# Side-chain swaps in a minibinder against a flavodoxin-like protein

The starting design is an 85-residue minibinder that lays its strands and loops against a loop-rich face of its target, a flavodoxin-like domain-containing protein from core chlorophytes.

Target: MPFDSYYGVFASRHTEEVSYQIQEALGTAEPQDISEAELSSLEGFDGLVVGAPTWNTDSDEQRSGTAWDDVLTDISGLSLSGKPVAVYGLGDSVGYGDYYCDAMEEIYRHFKEAGANMVGHWPTDDYQHSGSKSVLDDGKFCGLALDVENEDDKTEDRIKGWVAQLKSEGF

Starting design: LPEIRVRFLNKKPDISVEKVVEQAREAVEEYLREEGISEEDVEAIDVEVNPRGDLYMIKILLRSGRIIYLNYRVDENGKLVLIDW

Predicted complex (target, then binder):
């Protein structure tokens, strides 16, 4: 059964464009806008890849500024025990580098509360941000951080490397 | 348009609610006109303002049940500019 993904999308095309690159590399079903998704259906997929930008910088909650903000409480109430879930985030390492991809951690935390097997933690070695709530205690991002505005030349290789890692982690 | 409800995330920047409502009304009216959506079809409008006061998210709830999420940057003149990011 192919792995499927759901995405946080607001008026921007960039998280959707990333979702199609992931689909091609990993073999997911057709990506869906989180604003149109049937949340209970997430329980039926073999694995989930979910993504969002960070718009509400310096916020403790509702960091994506997208439809994700309306559904995270419902996500945490799902029954996702053991399901592999991976998060990606889009950020601006130059303009908002002290809040880099902070929404990724908020989404990560709610899926983890639903019992998901959170995979796809990613090294910070090749990054220039000054701060991120998505960097966990072990020093890794809780998901794949991408900067299509300032580092788009790295996007393809980051996605390919991440997808290869996901396949070894249960995808 | 229905009443525009404003929420400041985490902390309130130095801008009045009245100014945010004025900015949002202008942006929503322009968006609805460009998209051909009647003001009669709008049930609710919520605006979230980030702590820096430079990014707004506007949620438009239509009577059909559809929710439109729009992100705006505040330009140097205080006008909301829709972002495709």
């Amino acid at each position: 059964m192919p792995f499927d993904s759901y995405y946080g999308v607001f008026a921007s095309r960039h998280t959707e464009e990333v979702s199609y690159q992931i689909q091609e590399a990993l073999g997911t079903a057709e990506p869906q806008d989180i604003s149109e998704a049937e949340l209970s259906s997430l329980e039926g997929f073999d694995g989930l890849v979910v993504g969002a930008p960070t718009w509400n910088t310096d916020s403790d909650e509702q960091r994506s500024g997208t439809a994700w903000d309306d559904v995270l409480t419902d996500i945490s109430g799902l029954s996702l025990s053991g399901k592999p879930v991976a998060v990606y985030g889009l950020g601006d390492s130059v303009g908002y580098g002290d809040y880099y991809c902070d929404a990724m951690e908020e989404i990560y935390r709610h899926f983890k509360e639903a019992g998901a097997n959170m995979v796809g933690h990613w090294p910070t070695d090749d990054y220039q941000h000054s701060g991120s709530k998505s960097v966990l205690d072990d020093g890794k991002f809780c998901g794949l951080a991408l900067d299509v505005e300032n580092e788009d030349d790295k996007t393809e290789d980051r996605i390919k490397g991440w997808v290869a890692q996901l396949k070894s982690e249960g995808f | 348009l229905p009443e525009i409800r404003v929420r400041f995330l985490n902390k309130k920047p130095d801008i009045s609610v009245e100014k945010v409502v004025e900015q949002a009304r202008e942006a929503v009216e322009e968006y609805l006109r460009e998209e051909g959506i009647s003001e009669e079809d709008v049930e609710a409008i919520d605006v979230e303002v980030n702590p820096r006061g430079d990014l707004y998210m506007i949620k438009i709830l239509l009577r059909s049940g559809r929710i439109i999420y729009l992100n705006y940057r505040v330009d140097e003149n205080g006008k909301l500019v829709l972002i495709d990011w």

Binder Leu55, Asn71 and Trp85 gather around target Trp55, while binder Lys59 and Tyr69 engage target Asp70. Every structure and binding outcome here is computed, not measured. Each candidate is compared with the parent sequence, the best design so far.

## Aspartate 54 to glutamate, methionine 57 to leucine, aspartate 84 to glutamate

Binder Asp54 hydrogen-bonds to target Tyr96, Met57 rests on target Gly65, and Asp84 grazes target Ser12 and Arg13. This candidate is predicted to bind better, and all three swaps enter the parent sequence.

Leu57 adds contact with target Trp55, Glu84 settles against target Ser12, and Glu54 only brushes Tyr96. Leucine may suit the nonpolar indole face, but no swap can be credited alone.

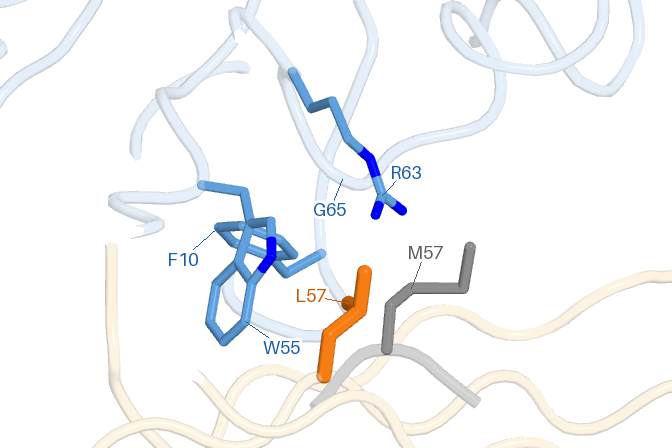
Methionine 57 (gray) to leucine (orange), with target Phe10, Trp55, Arg63 and Gly65 in blue. These views use one predicted model apiece and draw its polar contacts as dashes; the text counts only contacts that most of the models share.

## Glutamate 48 to aspartate

Glu48, on the binder's second strand, forms a salt bridge with target Arg63. In silico, the swap should lower affinity, so it is dropped.

Asp48 touches target Trp55 but loses the bridge. The charge is unchanged, which suggests that reach matters.

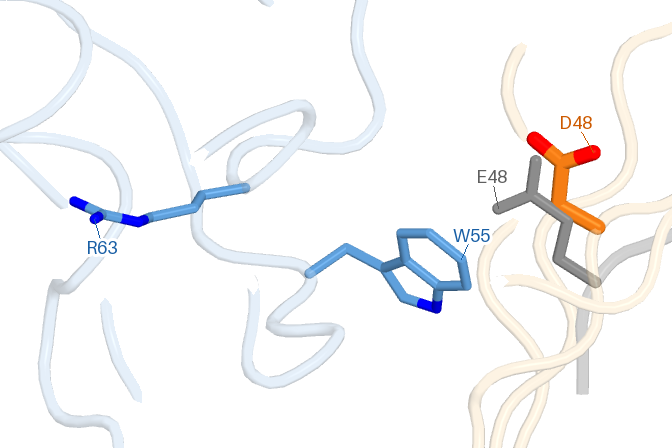
Glutamate 48 to aspartate, beside target Trp55 and Arg63.

## Asparagine 10 to methionine, leucine 57 to phenylalanine, leucine 70 to histidine

Binder Asn10 hydrogen-bonds to target Ser59, Leu57 meets target Trp55 and Gly65, and Leu70 has no consistent partner. Computed binding is much weaker, and the parent sequence stands.

The candidate cannot be placed reliably on the target, so contacts offer no explanation.

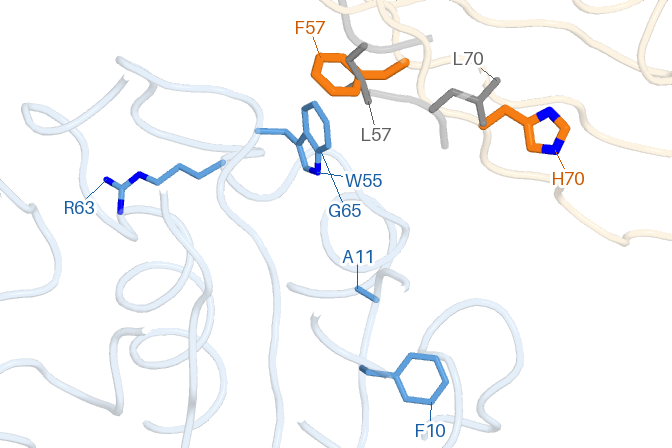
Leucine 57 to phenylalanine and leucine 70 to histidine, with target Ala11, Trp55 and Gly65.

## Asparagine 10 to tyrosine, arginine 52 to lysine, tyrosine 69 to glutamine

Binder Asn10 contacts target Ser59; Arg52 engages target Asp58, Gly95 and Tyr96; and Tyr69 meets target Thr66, Ala67 and Asp70. Per the model, these swaps probably impair recognition severely, and none is kept.

No dependable arrangement emerges, leaving each swap's share unknown.

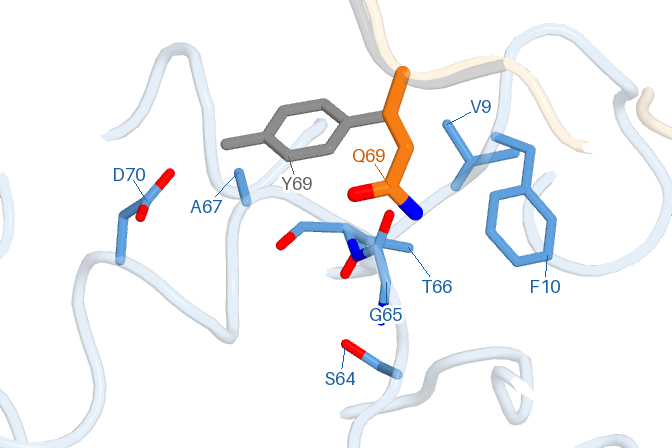
Tyrosine 69 to glutamine, overlaid on the parent's pose near target Thr66, Ala67 and Asp70.

## Arginine 7 to serine, lysine 59 to arginine, leucine 70 to phenylalanine

Binder Arg7 pairs with target Glu61 but lies near the like-charged Arg63. Binder Lys59 pairs with target Asp70, while Leu70 makes no lasting contact. The variant is predicted to bind about the same, and the parent sequence stays.

Both salt bridges vanish, while Phe70 reaches target Ala11 and Glu48 touches target Trp55. Added packing and relieved repulsion may offset the losses.

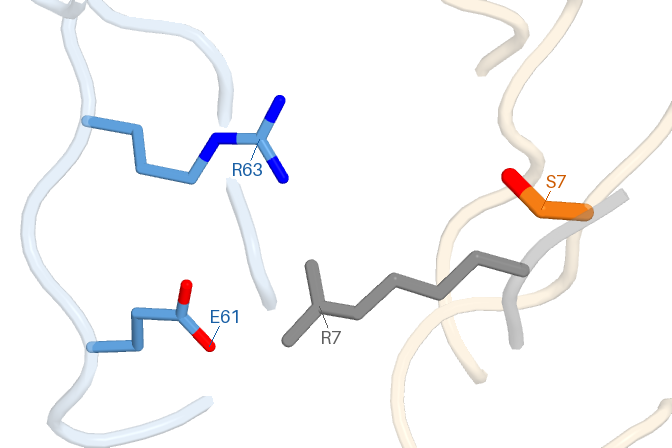
Arginine 7 to serine, near target Glu61 and Arg63.

## Proline 51 to valine

Pro51, in a binder loop, lies against target Thr57 and Asp58. In silico, valine should raise affinity, and it joins the parent sequence.

Val51 keeps the Asp58 contact and forms a backbone-to-backbone hydrogen bond with Thr57. Proline lacks an amide hydrogen and constrains the chain, so replacing it plausibly lets the two loops pair.

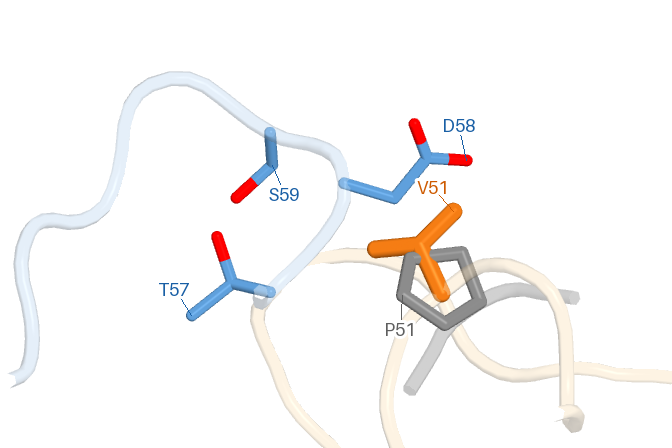
Proline 51 to valine, alongside target Thr57, Asp58 and Ser59.

## Glutamate 48 to methionine, isoleucine 58 to valine, isoleucine 67 to histidine

Binder Glu48 contacts target Trp55 and Arg63, Ile58 has no regular partner, and Ile67 skims target Asp70. The computation gives far weaker binding, and the candidate is set aside.

Met48 retains only Trp55, the other new residues make no stable contact, and the binder shifts. Losing the Arg63 bridge may contribute, though the effects cannot be separated.

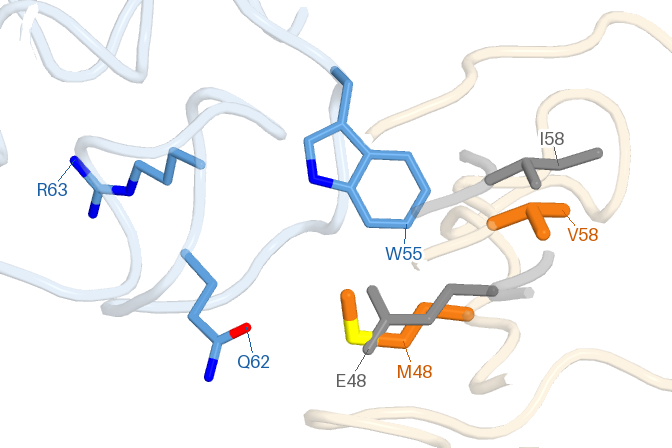
Glutamate 48 to methionine and isoleucine 58 to valine, with target Trp55, Gln62 and Arg63.

## Tyrosine 56 to asparagine

Tyr56, on the binder's third strand, only grazes target Trp55. Per the model, asparagine probably impairs recognition greatly, so tyrosine stays.

The new residue's backbone hydrogen-bonds to Trp55, but the binder moves and its Asn50 loses contacts with target Trp55 and Asn56. The tyrosine ring may support the binding surface indirectly.

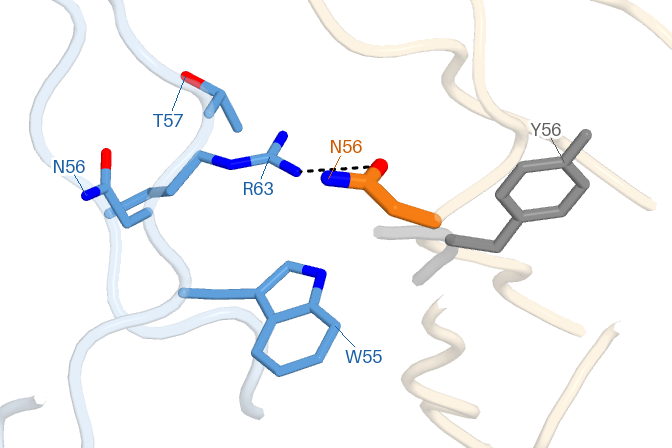
Tyrosine 56 to asparagine, near target Trp55, Asn56 and Thr57.

## Tyrosine 69 to arginine

Tyr69, on the binder's fourth strand, covers target Gly65, Thr66 and Ala67 and hydrogen-bonds to Asp70. The arginine variant is predicted to bind much worse and is discarded.

Arg69 gains a salt bridge with Asp70 but leaves Gly65, and binder Glu48 loses its bridge. A charge pair apparently cannot replace the flat ring's fit.

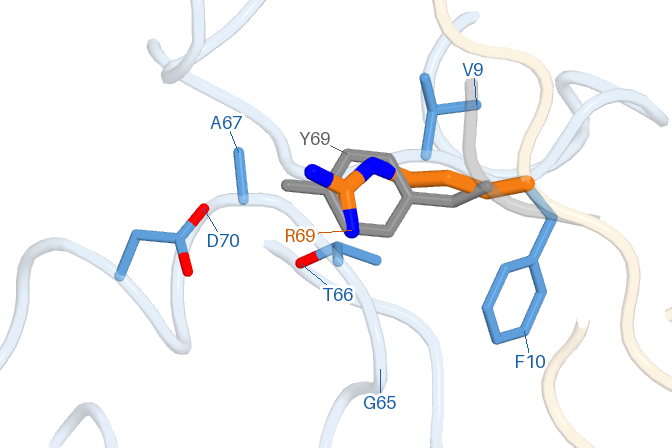
Tyrosine 69 to arginine, with target Gly65, Thr66, Ala67 and Asp70.

## Glutamate 48 to leucine

Binder Glu48 leans on target Trp55 while pairing with Arg63. In silico, leucine should lower affinity, and glutamate remains.

Leu48 preserves the packing without the salt bridge, and binder Asn50 and Val51 lose hydrogen bonds to the target backbone. As with aspartate and methionine, touching Trp55 seems insufficient without the charge pair.

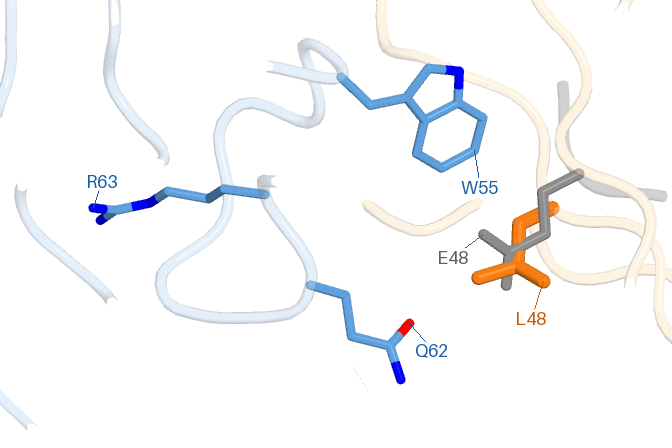
Glutamate 48 to leucine, beside target Trp55, Gln62 and Arg63.

## Leucine 57 to arginine, tyrosine 69 to arginine, tryptophan 85 to phenylalanine

Binder Leu57 touches target Trp55 and Gly65, Tyr69 spans target Gly65 to Ala67, and Trp85 meets target His14, Asp92 and Glu149. Computed binding is far weaker, so the parent sequence is unchanged.

The complex has no trustworthy placement. Arg69 is unfavorable even alone, so this says little about Phe85.

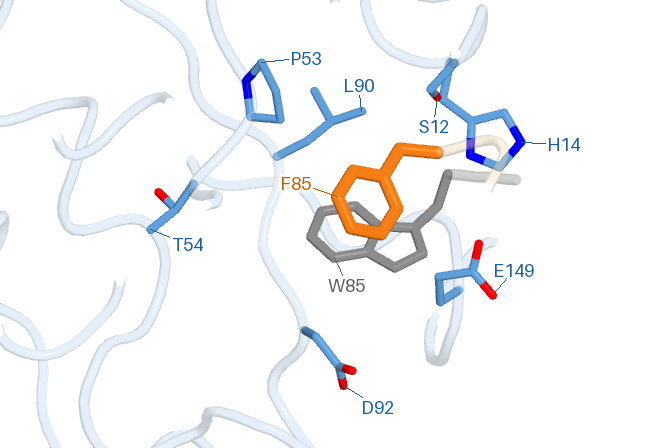
Tryptophan 85 to phenylalanine, among target His14, Pro53, Asp92 and Glu149.

## Glutamate 54 to asparagine

In the current parent sequence, loop residue Glu54 hydrogen-bonds to target Tyr96. Per the model, the swap probably impairs recognition sharply, and it is not adopted.

Asn54 scarcely reaches Tyr96, and binder Asn50 loses its bond to target Asn56. The longer, charged glutamate is likely a better acceptor for the tyrosine hydroxyl.

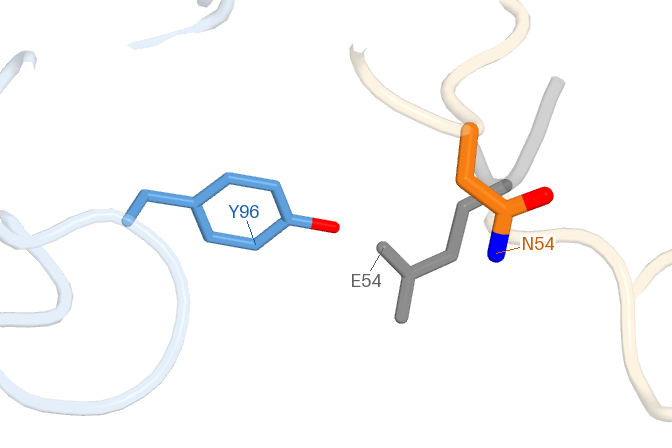
Glutamate 54 to asparagine, with target Tyr96.

## Asparagine 50 to tyrosine

Binder loop residue Asn50 nestles against target Trp55 and Thr57, hydrogen-bonding to Tyr96 and the Asn56 backbone. This variant is expected to bind much worse and is left behind.

Tyr50 keeps Trp55 and bonds to target Arg63, but the binder shifts and both original hydrogen bonds disappear. The ring is probably too bulky here.

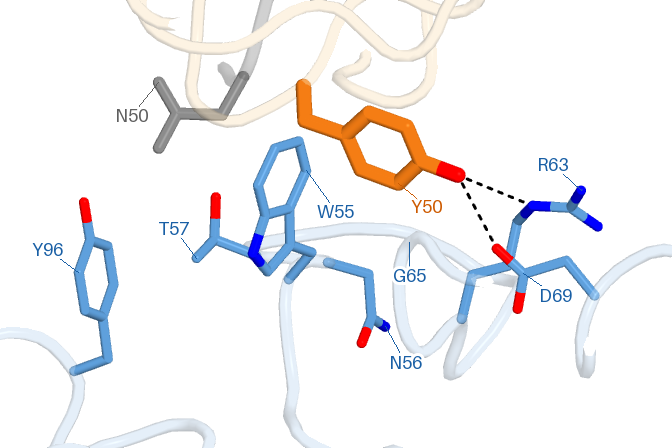
Asparagine 50 to tyrosine, with target Trp55, Asn56, Arg63 and Tyr96.

## Asparagine 50 to phenylalanine

This swap replaces the same binder amide, which links target Asn56 and Tyr96. In silico, it should lower affinity greatly, so asparagine stays.

Phe50 rests against target Trp55 and Asn56 without either hydrogen bond. Both aromatic swaps also break binder Val51's bond to target Thr57, suggesting that this position needs a small polar group.

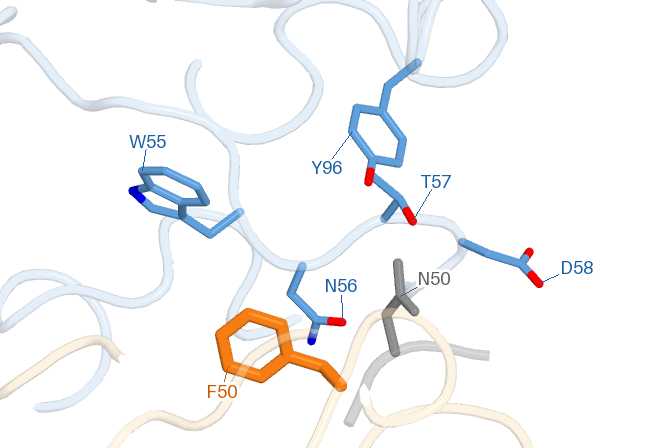
Asparagine 50 to phenylalanine, with target Trp55, Asn56, Thr57 and Tyr96.

## Leucine 57 to arginine

Leu57, on the binder's third strand, sits against target Trp55 and Gly65. Computed binding with this swap alone is much weaker, and leucine is retained.

Arg57 keeps both contacts and adds a salt bridge with target Asp69, but the binder moves and its Glu48 loses the bridge to target Arg63. Accommodating the long cation appears to cost more than it returns.

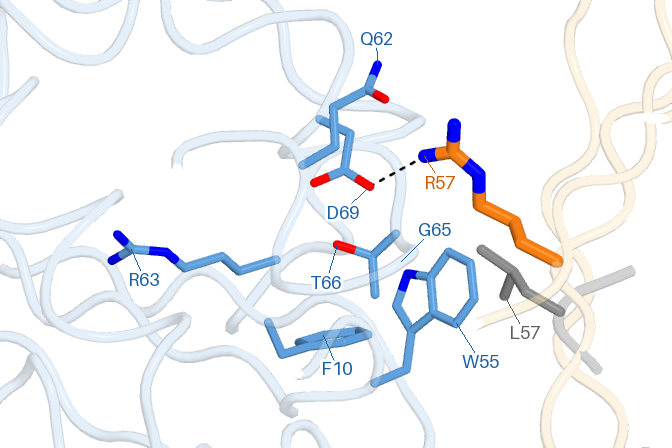
Leucine 57 to arginine, with target Trp55, Arg63, Gly65 and Asp69.

## Phenylalanine 8 to arginine

Phe8, on the binder's first strand, has no persistent target contact. Per the model, arginine probably enhances recognition, and it is carried forward.

Arg8 makes no lasting contact either, and binder Ile83 loses a backbone hydrogen bond to target Ser12. The contacts do not explain the gain.

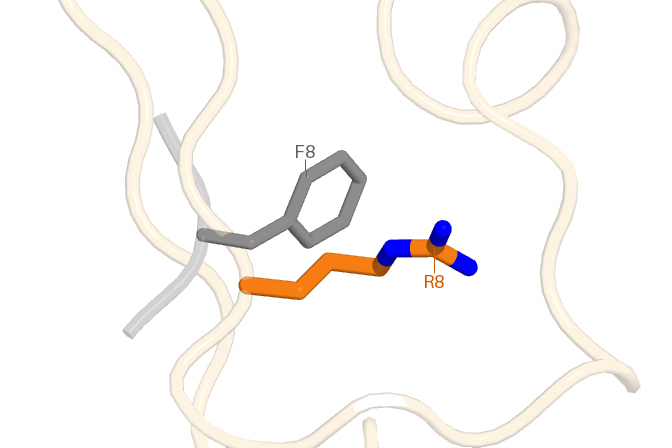
Phenylalanine 8 to arginine, with no target residue near enough to draw.

## What the target wants from a binder

The best design carries Arg8, Val51, Glu54, Leu57 and Glu84, and is predicted to bind far better than the start.

Final design: LPEIRVRRLNKKPDISVEKVVEQAREAVEEYLREEGISEEDVEAIDVEVNVRGELYLIKILLRSGRIIYLNYRVDENGKLVLIEW

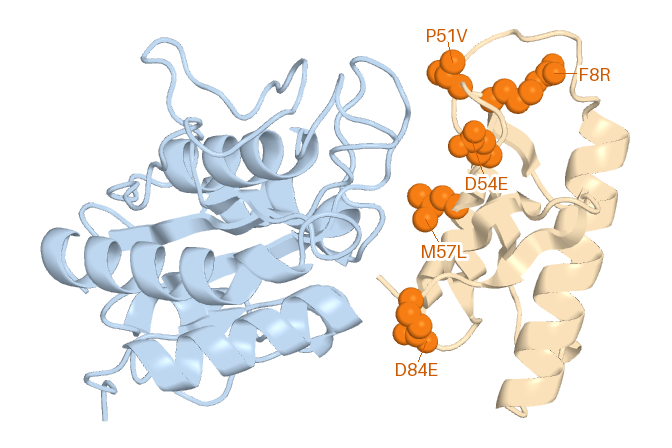
The final complex, with the target pale blue, the binder pale orange and changed side chains as orange spheres.

The predictions favor a binder that surrounds target Trp55 with aliphatic side chains, here Leu9, Leu55 and Leu57, and adds well-placed polar contacts nearby. Binder position 48 suits an acid long enough to reach target Arg63. In the binder's adjoining loop, position 50 suits a small amide, position 51 a backbone free to pair with target Thr57, and position 54 a glutamate facing target Tyr96.

Further out, the predictions favor binder Tyr69 lying over target Thr66, Ala67 and Asp70. Binder Arg52 and Trp85 also contribute contacts, though neither is tested alone.

The same predictions argue against aromatic rings at binder position 50, arginine at 57 or 69, and shortening or neutralizing Glu48. They also favor keeping Tyr56 despite its slight contact, and give no reward for a new salt bridge that comes at the expense of the surrounding fit.